# Mutating a nanobody against a CpXC domain-containing protein

The target is a CpXC domain-containing protein from the Terrabacteria group, possibly a single domain of it.

Target sequence: MGKLRLWVMCKSCGREFDTRMRLDRKSFERGTLAANYHLCPHCGQRLTYRKADYLIQEEQPKSTITPPE

Starting nanobody: QVQLQESGGGLVQAGGSLKLSCTASGLTSNVKILGWFRQIARKKREFVASINLDDGIANYLDSVKGRFIISRDDAKNTLYLQMNSLKPEDTAVYYCAAIVRRNPYYPRGVKHYWGQGTQVTVSS

This is the structural model for those sequences.
């Protein structure tokens, strides 16, 4: 169980960014994420993303050391 | 392994043209974006142009739109950047990039591959 954090690979520049969307797994799996606009903070392009475009990050219940970028 | 090699850089006068090439090997169906980035001295590497391989749509940095044209030749596994109306502010090391989607999970689902870079110098 747990909430999902949704990231994308920007369709323009290919850099990853956090969309700030948070969904539980059931909502994501059956959800209607047909077309969502996201602004890429790296290249400034605002493009549409579909369910298959998202990169999933499971929210962990305890703190985890995040690697530096 | 994706391997990228740029060529075609050089010295050119402002207003001139130059065509960069990037030969690629090891491209697979999970490569999603081919593109060009540039690094101006003492600055971060910035996006210039890309082709999204899922839909074929090209994207450009605003300051190069209308002057630069990205294209590719699938038979030769070569990516091109035609640079027209060059300005001194276009002076940079230009890098070819391939962006691969490996799986649907952050952070390890995406891998970026870079070439060695080719210098473009635009004189006034």
């Amino acid at each position: 169980m747990g909430k999902l954090r949704l990231w994308v690979m920007c369709k323009s520049c290919g850099r990853e960014f956090d969309t700030r969307m948070r969904l539980d797994r059931k909502s994501f799996e059956r959800g209607t994420l047909a077309a969502n606009y996201h602004l890429c903070p790296h290249c400034g392009q605002r493009l549409t993303y579909r369910k298959a475009d998202y990169l999933i990050q499971e929210e962990q219940p305890k703190s985890t050391i995040t690697p530096p970028e | 392994q994706v391997q990228l090699q740029e060529s075609g850089g050089g010295l050119v006068q402002a207003g001139g043209s130059l065509k960069l090439s990037c030969t690629a090997s090891g491209l697979t169906s999970n490569v999603k974006i081919l593109g060009w980035f540039r690094q101006i001295a003492r600055k971060k590497r910035e996006f210039v142009a890309s082709i999204n391989l899922d839909d074929g749509i090209a994207n450009y940095l605003d300051s190069v739109k209308g002057r630069f044209i990205i294209s590719r030749d699938d038979a030769k596994n070569t990516l091109y950047l035609q640079m027209n109306s060059l300005k001194p502010e276009d002076t940079a090391v230009y890098y070819c990039a391939a962006i691969v989607r490996r799986n649907p999970y952050y952070p390890r689902g995406v891998k970026h591959y870079w070439g060695q870079g080719t210098q473009v110098t635009v004189s006034s």

The site includes the target's strands from Trp7 to Glu16, their connecting loop at Lys11 to Cys13, and a second stretch from Ala52 to Gln57. The nanobody meets it with all three binding loops (CDR1 to CDR3) and part of its framework. Numbering is sequential along each chain and follows no antibody scheme.

All structures and binding changes here are computational predictions, not experimental observations. Each design is made from, and compared with, the best so far, called the template.

## R101K/V110K

In CDR3, Arg101 hydrogen-bonds to the backbone of target Ala52, Asp53 and Tyr54 and touches Leu55, while Val110 rests on target Met9, Glu16 and Leu55. Can lysine serve at both positions?

Predicted affinity is far lower, with no reliable pose. Lysine may lack arginine's spread of hydrogen bonds or put charge against nonpolar surface, but the two effects cannot be separated.

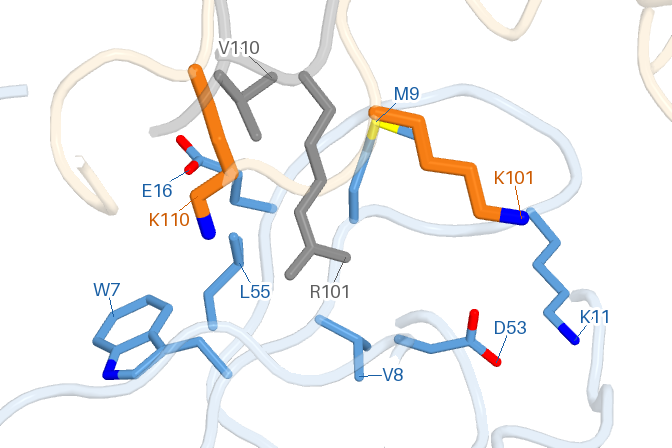
R101K/V110K near target Met9, Glu16, Asp53 and Leu55, with old side chains gray, new ones orange and target residues blue. Each close-up shows one of several predicted models, with close polar atoms joined by dashes; the text counts only contacts that most of the models share.

## P107L

CDR3's Pro107 only grazes target Glu16. What does a larger leucine do?

It gives much lower predicted affinity and an uncertain placement. Proline restricts the backbone, so it may matter for loop shape even with little contact.

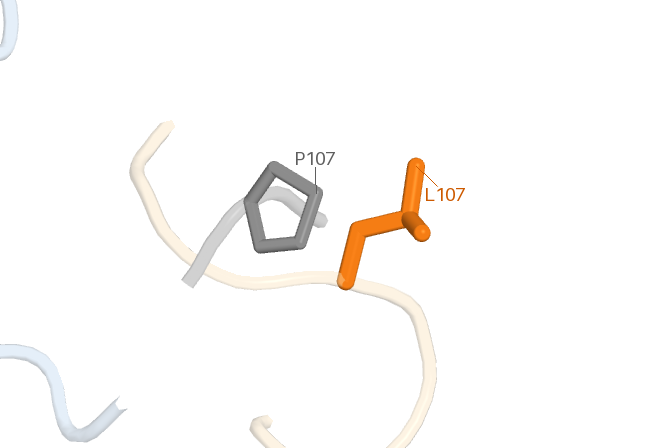
P107L, with no target residue near enough to draw.

## N52R/P107T

Asn52 in CDR2 hydrogen-bonds to the backbone of target Lys11, and Pro107 brushes target Glu16. How do arginine and threonine fare?

Predicted affinity falls steeply, and no clear binding mode emerges. Arginine could repel the target's lysine, and losing proline could loosen the loop.

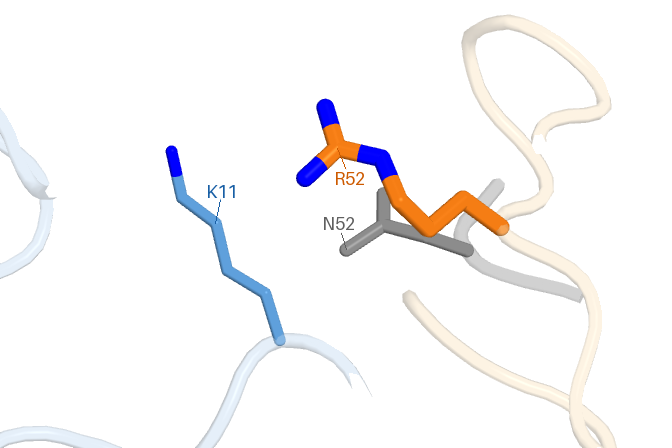
N52R overlaid on the template's pose beside target Lys11.

## S50A/V110A

CDR2's Ser50 hydrogen-bonds to the backbone of target Ser12, and Val110 covers target Met9, Glu16 and Leu55. What if both shrink to alanine?

The design has far lower predicted affinity and cannot be placed reliably. The missing hydroxyl, the reduced packing or both may be responsible.

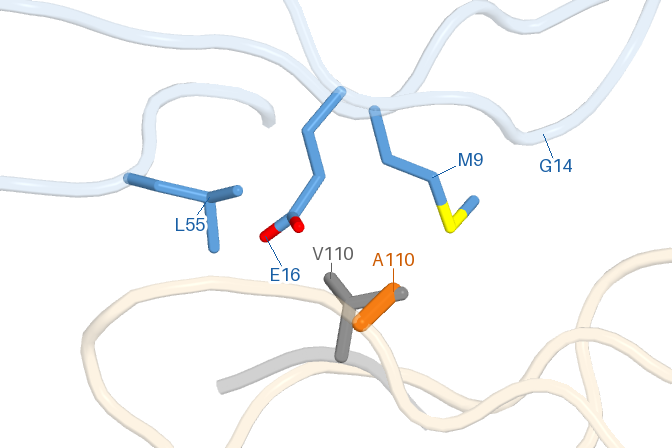
V110A overlaid near target Met9, Glu16 and Leu55.

## N59D

Asn59 in CDR2 lies against target Ser12. Does a negative charge suit this spot?

Predicted affinity is lower. The nanobody adopts a different pose, in which Asp59 forms salt bridges with target Lys11 and Arg50 but also approaches target Asp53. That repulsion, or the rearrangement itself, may outweigh the new attractions.

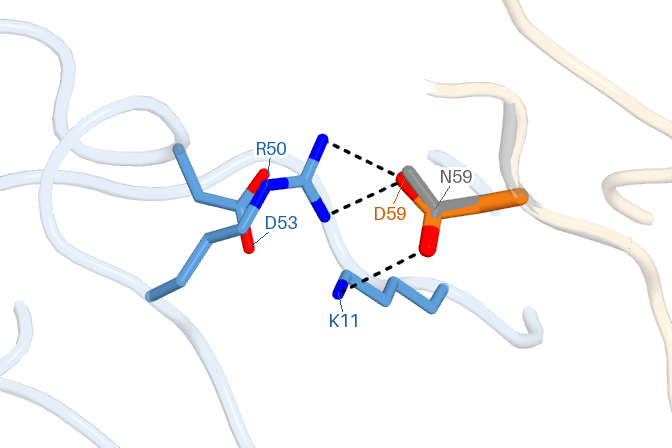
N59D in the new pose, with target Lys11, Arg50 and Asp53.

## K32Q/H112I

CDR1's Lys32 touches target Met9, while CDR3's His112 hydrogen-bonds to the backbone of target Gly14 and leans on Arg15. Can glutamine and isoleucine take over?

Predicted affinity is much lower, and the pose is unresolved. Isoleucine's side chain cannot make histidine's hydrogen bond, a plausible cost, though K32Q may contribute.

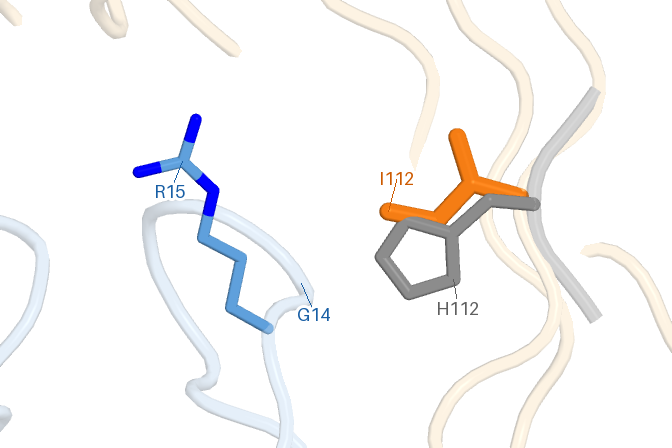
H112I overlaid beside target Gly14 and Arg15.

## Y105F/V110I

CDR3's Tyr105 contacts target Ile56, and Val110 sits on target Met9, Glu16 and Leu55. What follows from removing a hydroxyl and adding a carbon?

The result is far lower predicted affinity, without a dependable pose. Isoleucine may crowd its neighbours, or the hydroxyl may have a role that the contacts do not reveal.

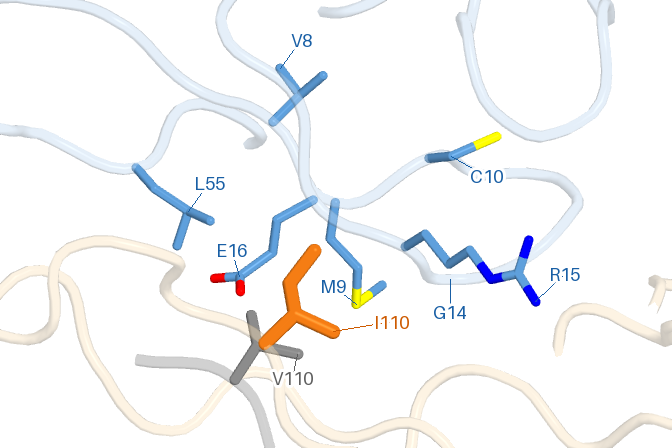
V110I overlaid among target Met9, Glu16 and Leu55.

## I33R/Y106T

CDR1's Ile33 rests on target Met9 and Lys11. CDR3's Tyr106 touches target Trp7, Glu16 and Gln57 and pairs its backbone with that of Ile56. How do arginine and threonine compare?

Predicted affinity drops sharply, leaving no convincing pose. Positive charge near the target's lysine and loss of a broad aromatic surface are both possible causes.

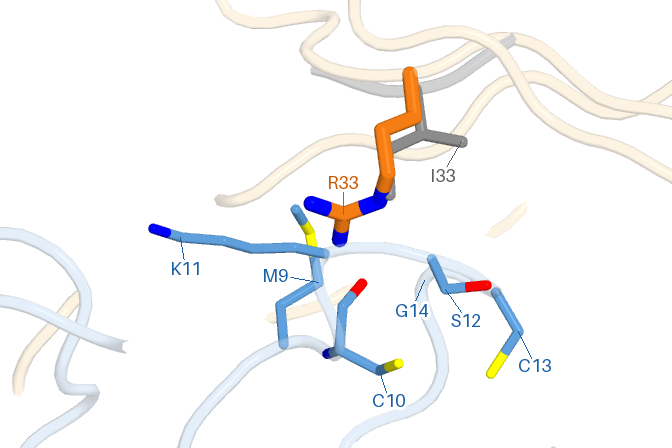
I33R overlaid along target Met9 to Gly14.

## I99N

Ile99 in CDR3 packs against target Met9 and Gly14. Will a polar residue of similar size do?

With asparagine, predicted affinity is far lower and the placement unclear. This position probably needs a nonpolar side chain, since burying an amide without partners is costly.

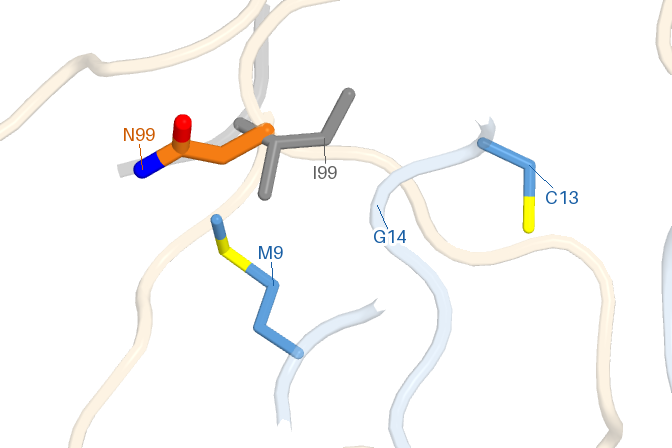
I99N overlaid near target Met9, Cys13 and Gly14.

## D55E

CDR2's Asp55 makes no consistent contact with the target. Does lengthening it by one carbon matter?

Predicted affinity is higher, and this design becomes the template. Glu55 lies against target Lys11 and forms a salt bridge with it, so the extra reach probably explains the gain. Elsewhere, the binder's Arg101 loses its contact with target Leu55.

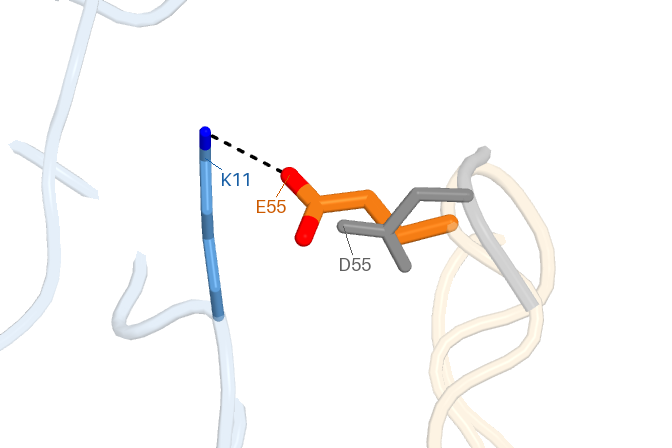
D55E beside target Lys11.

## N103L

Asn103 in CDR3 hardly reaches target Leu55. What happens when it becomes leucine?

Predicted affinity is about the same. Leucine makes equally little contact there, which may be why. The binder's Arg101 regains target Leu55 but loses its bond to the backbone of target Asp53. The mutation is not kept.

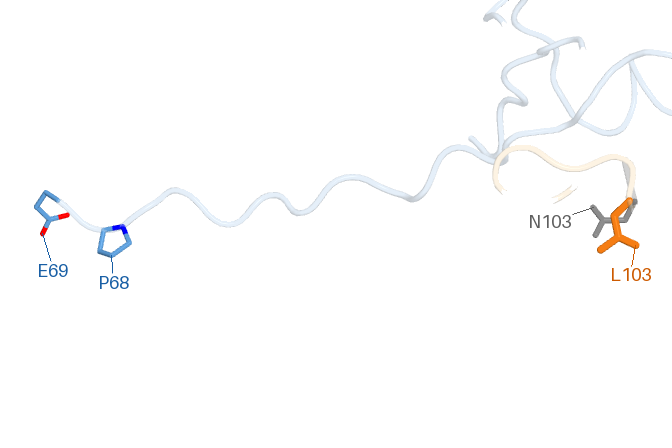
N103L with target Pro68 and Glu69.

## S50L/N103H

The binder's Ser50 bonds to the backbone of target Ser12, and Asn103 skims target Leu55. Do leucine and histidine fit?

Predicted affinity is much lower, with no trustworthy pose. Leucine replaces a bonding hydroxyl with bulk, a likely penalty, although the histidine is not tested alone.

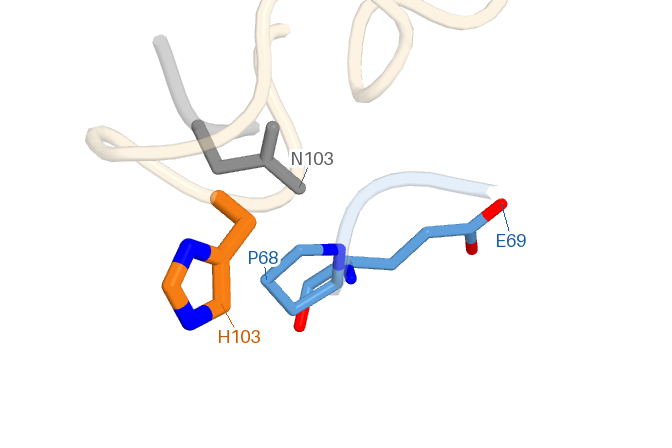
N103H overlaid near target Pro68 and Glu69.

## Y106P/P107L

The binder's Tyr106 contacts target Trp7, Glu16 and Gln57 and shares a backbone hydrogen bond with Ile56, while Pro107 grazes target Glu16. What if proline moves one place earlier, followed by leucine?

Far lower predicted affinity results, and the pose shifts. Pro106 touches target Trp7 and Leu55 to Gln57, while Leu107 meets target Trp7 and bonds through its backbone to Glu16. Arg101 again trades target Asp53 for Leu55. The backbone bond at position 106 is gone, and the new contacts may not repay that loss.

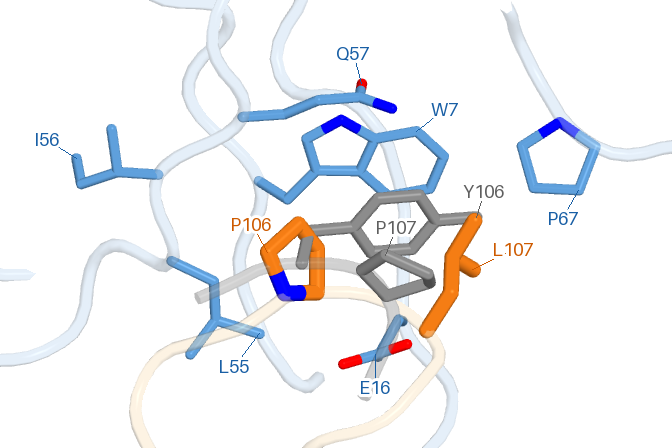
Y106P/P107L among target Trp7, Glu16 and Leu55 to Gln57.

## N59Q/Y105L

The binder's Asn59 touches target Ser12, and Tyr105 touches target Ile56. How do a longer amide and a smaller nonpolar residue perform?

They give much lower predicted affinity and no settled pose. Glutamine may be too long, or leucine may replace the ring poorly.

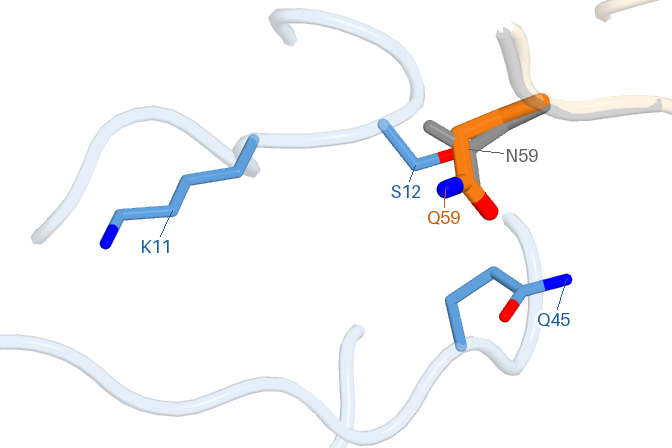
N59Q overlaid near target Lys11, Ser12 and Gln45.

## I99K/Y106P

The binder's Ile99 covers target Met9 and Gly14, while Tyr106 engages target Trp7, Glu16, Ile56 and Gln57. What do lysine and proline bring?

Predicted affinity is far lower, and the complex is poorly defined. Lysine may bury a charge, while proline lacks both the aromatic ring and a backbone NH.

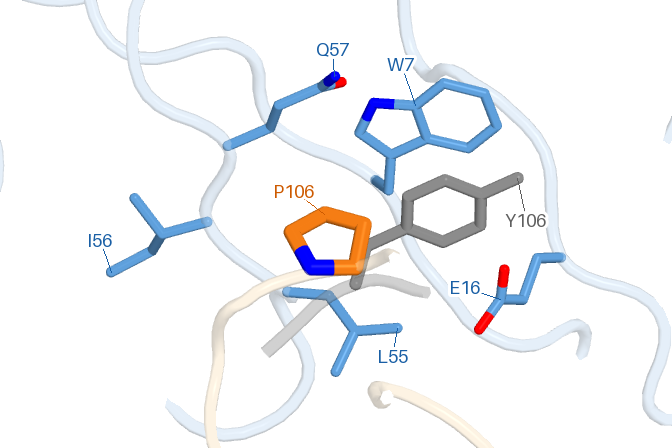
Y106P with target Trp7, Glu16, Ile56 and Gln57.

## I99V/V110T

The binder's Ile99 contacts target Met9 and Gly14, and Val110 contacts target Met9, Glu16 and Leu55. What if one loses a carbon and the other swaps a methyl for a hydroxyl?

Predicted affinity is higher, and both mutations join D55E in the template. Val99 keeps only target Gly14. Thr110 still touches target Met9 and Glu16, and hydrogen-bonds to the latter through both side chain and backbone.

Elsewhere, the binder's Tyr60 backbone bonds to target Gln45, His112 moves its bond from target Gly14 to Cys13, and Arg101 loses its bond to target Asp53. Threonine plausibly helps by adding a donor while keeping valine's shape, but neither mutation is tested alone.

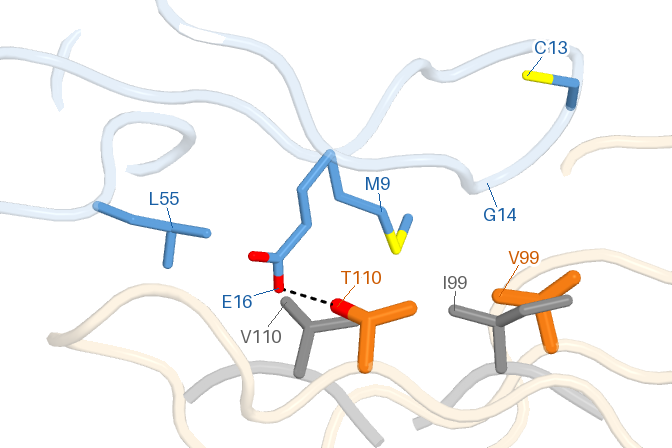
I99V/V110T with target Met9, Gly14 and Glu16.

## N103L with I99V/V110T in place

The binder's Asn103 still only brushes target Leu55. Does leucine behave differently in this template?

This time predicted affinity is lower. Leu103 makes the same faint contact, so the contacts do not explain the drop.

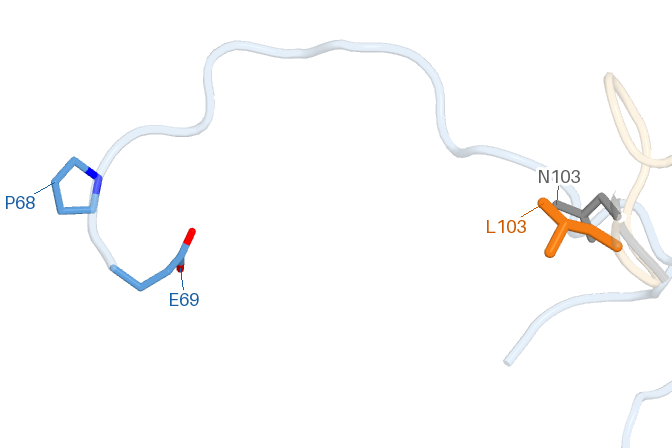
N103L beside target Pro68 and Glu69.

## G109Y

CDR3's Gly109 hydrogen-bonds through its backbone to target Glu16. What does adding an aromatic side chain do?

Predicted affinity is much lower. Tyr109 scarcely contacts target Glu16, and the binder's Arg45 loses its backbone bond to target Arg15, although Arg108 gains contact with target Trp7. Glycine probably permits a close approach that tyrosine cannot.

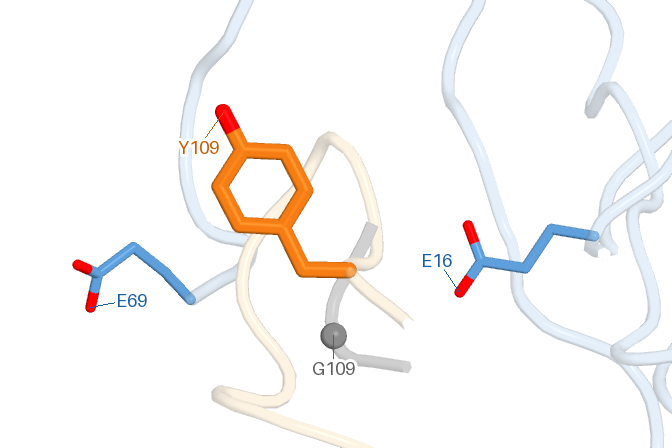
G109Y with target Glu16 and Glu69.

## R101Y/P107I

In this template, Arg101 rests on target Met9, and Pro107 on target Trp7 and Leu55. How do tyrosine and isoleucine fare there?

The pair has far lower predicted affinity. Tyr101 touches target Met9 and Leu55, and Ile107 touches target Trp7 and Gln57. Since packing persists, the cost may lie in losing proline's rigidity or arginine's charge.

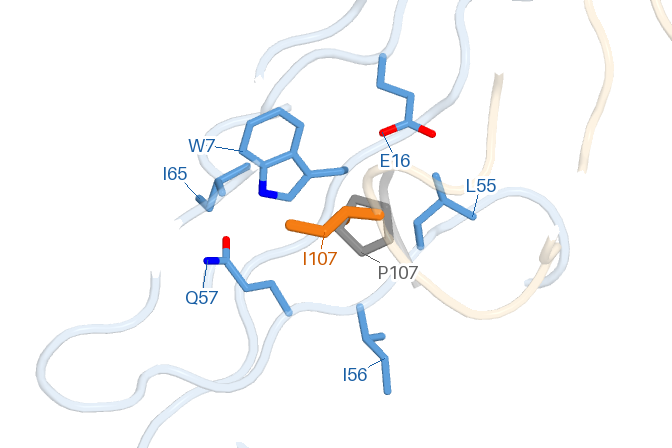
P107I near target Trp7, Leu55 and Gln57.

## What this target wants

The best design is D55E/I99V/V110T. Its predicted affinity is far higher than the starting nanobody's, and its interface is modelled with moderate confidence.

Its sequence: QVQLQESGGGLVQAGGSLKLSCTASGLTSNVKILGWFRQIARKKREFVASINLDEGIANYLDSVKGRFIISRDDAKNTLYLQMNSLKPEDTAVYYCAAVVRRNPYYPRGTKHYWGQGTQVTVSS

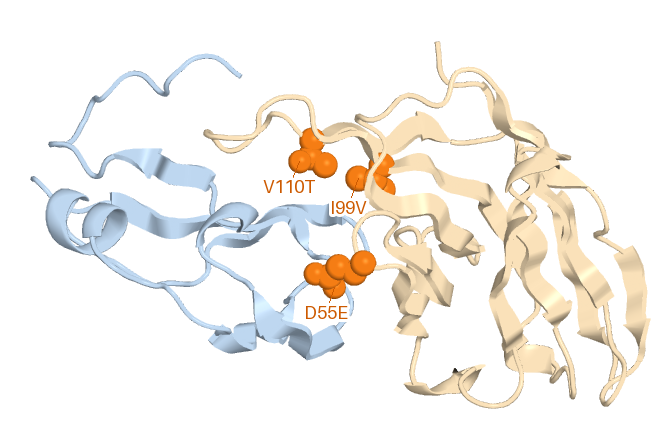
The whole final complex, with the target pale blue, the binder pale orange and mutated side chains as orange spheres.

The predictions favor partners for two charged target residues. Lys11 suits an acid long enough to reach it, glutamate at binder position 55. Glu16 suits hydrogen bonds from the binder's backbone at 108 to 110 and from a compact hydroxyl residue, Thr110, tested together with nonpolar Val99.

Around these, the binder's Lys32, Ile33 and Arg101 cover target Met9, and framework Phe37 and Phe47 meet target Cys13. The binder's polar Ser50, Asn52 and His112 bond to the backbone of the target's loop. The predictions also favor keeping CDR3's Tyr105, Tyr106, Pro107 and Gly109, though many of these positions are changed only in pairs, and the phenylalanines not at all.

They argue against polar or charged residues at binder position 99, aspartate at 59, and replacing that proline or glycine. New contacts alone do not ensure higher predicted affinity: the gains here come with small changes that add a polar partner while keeping most of the existing fit.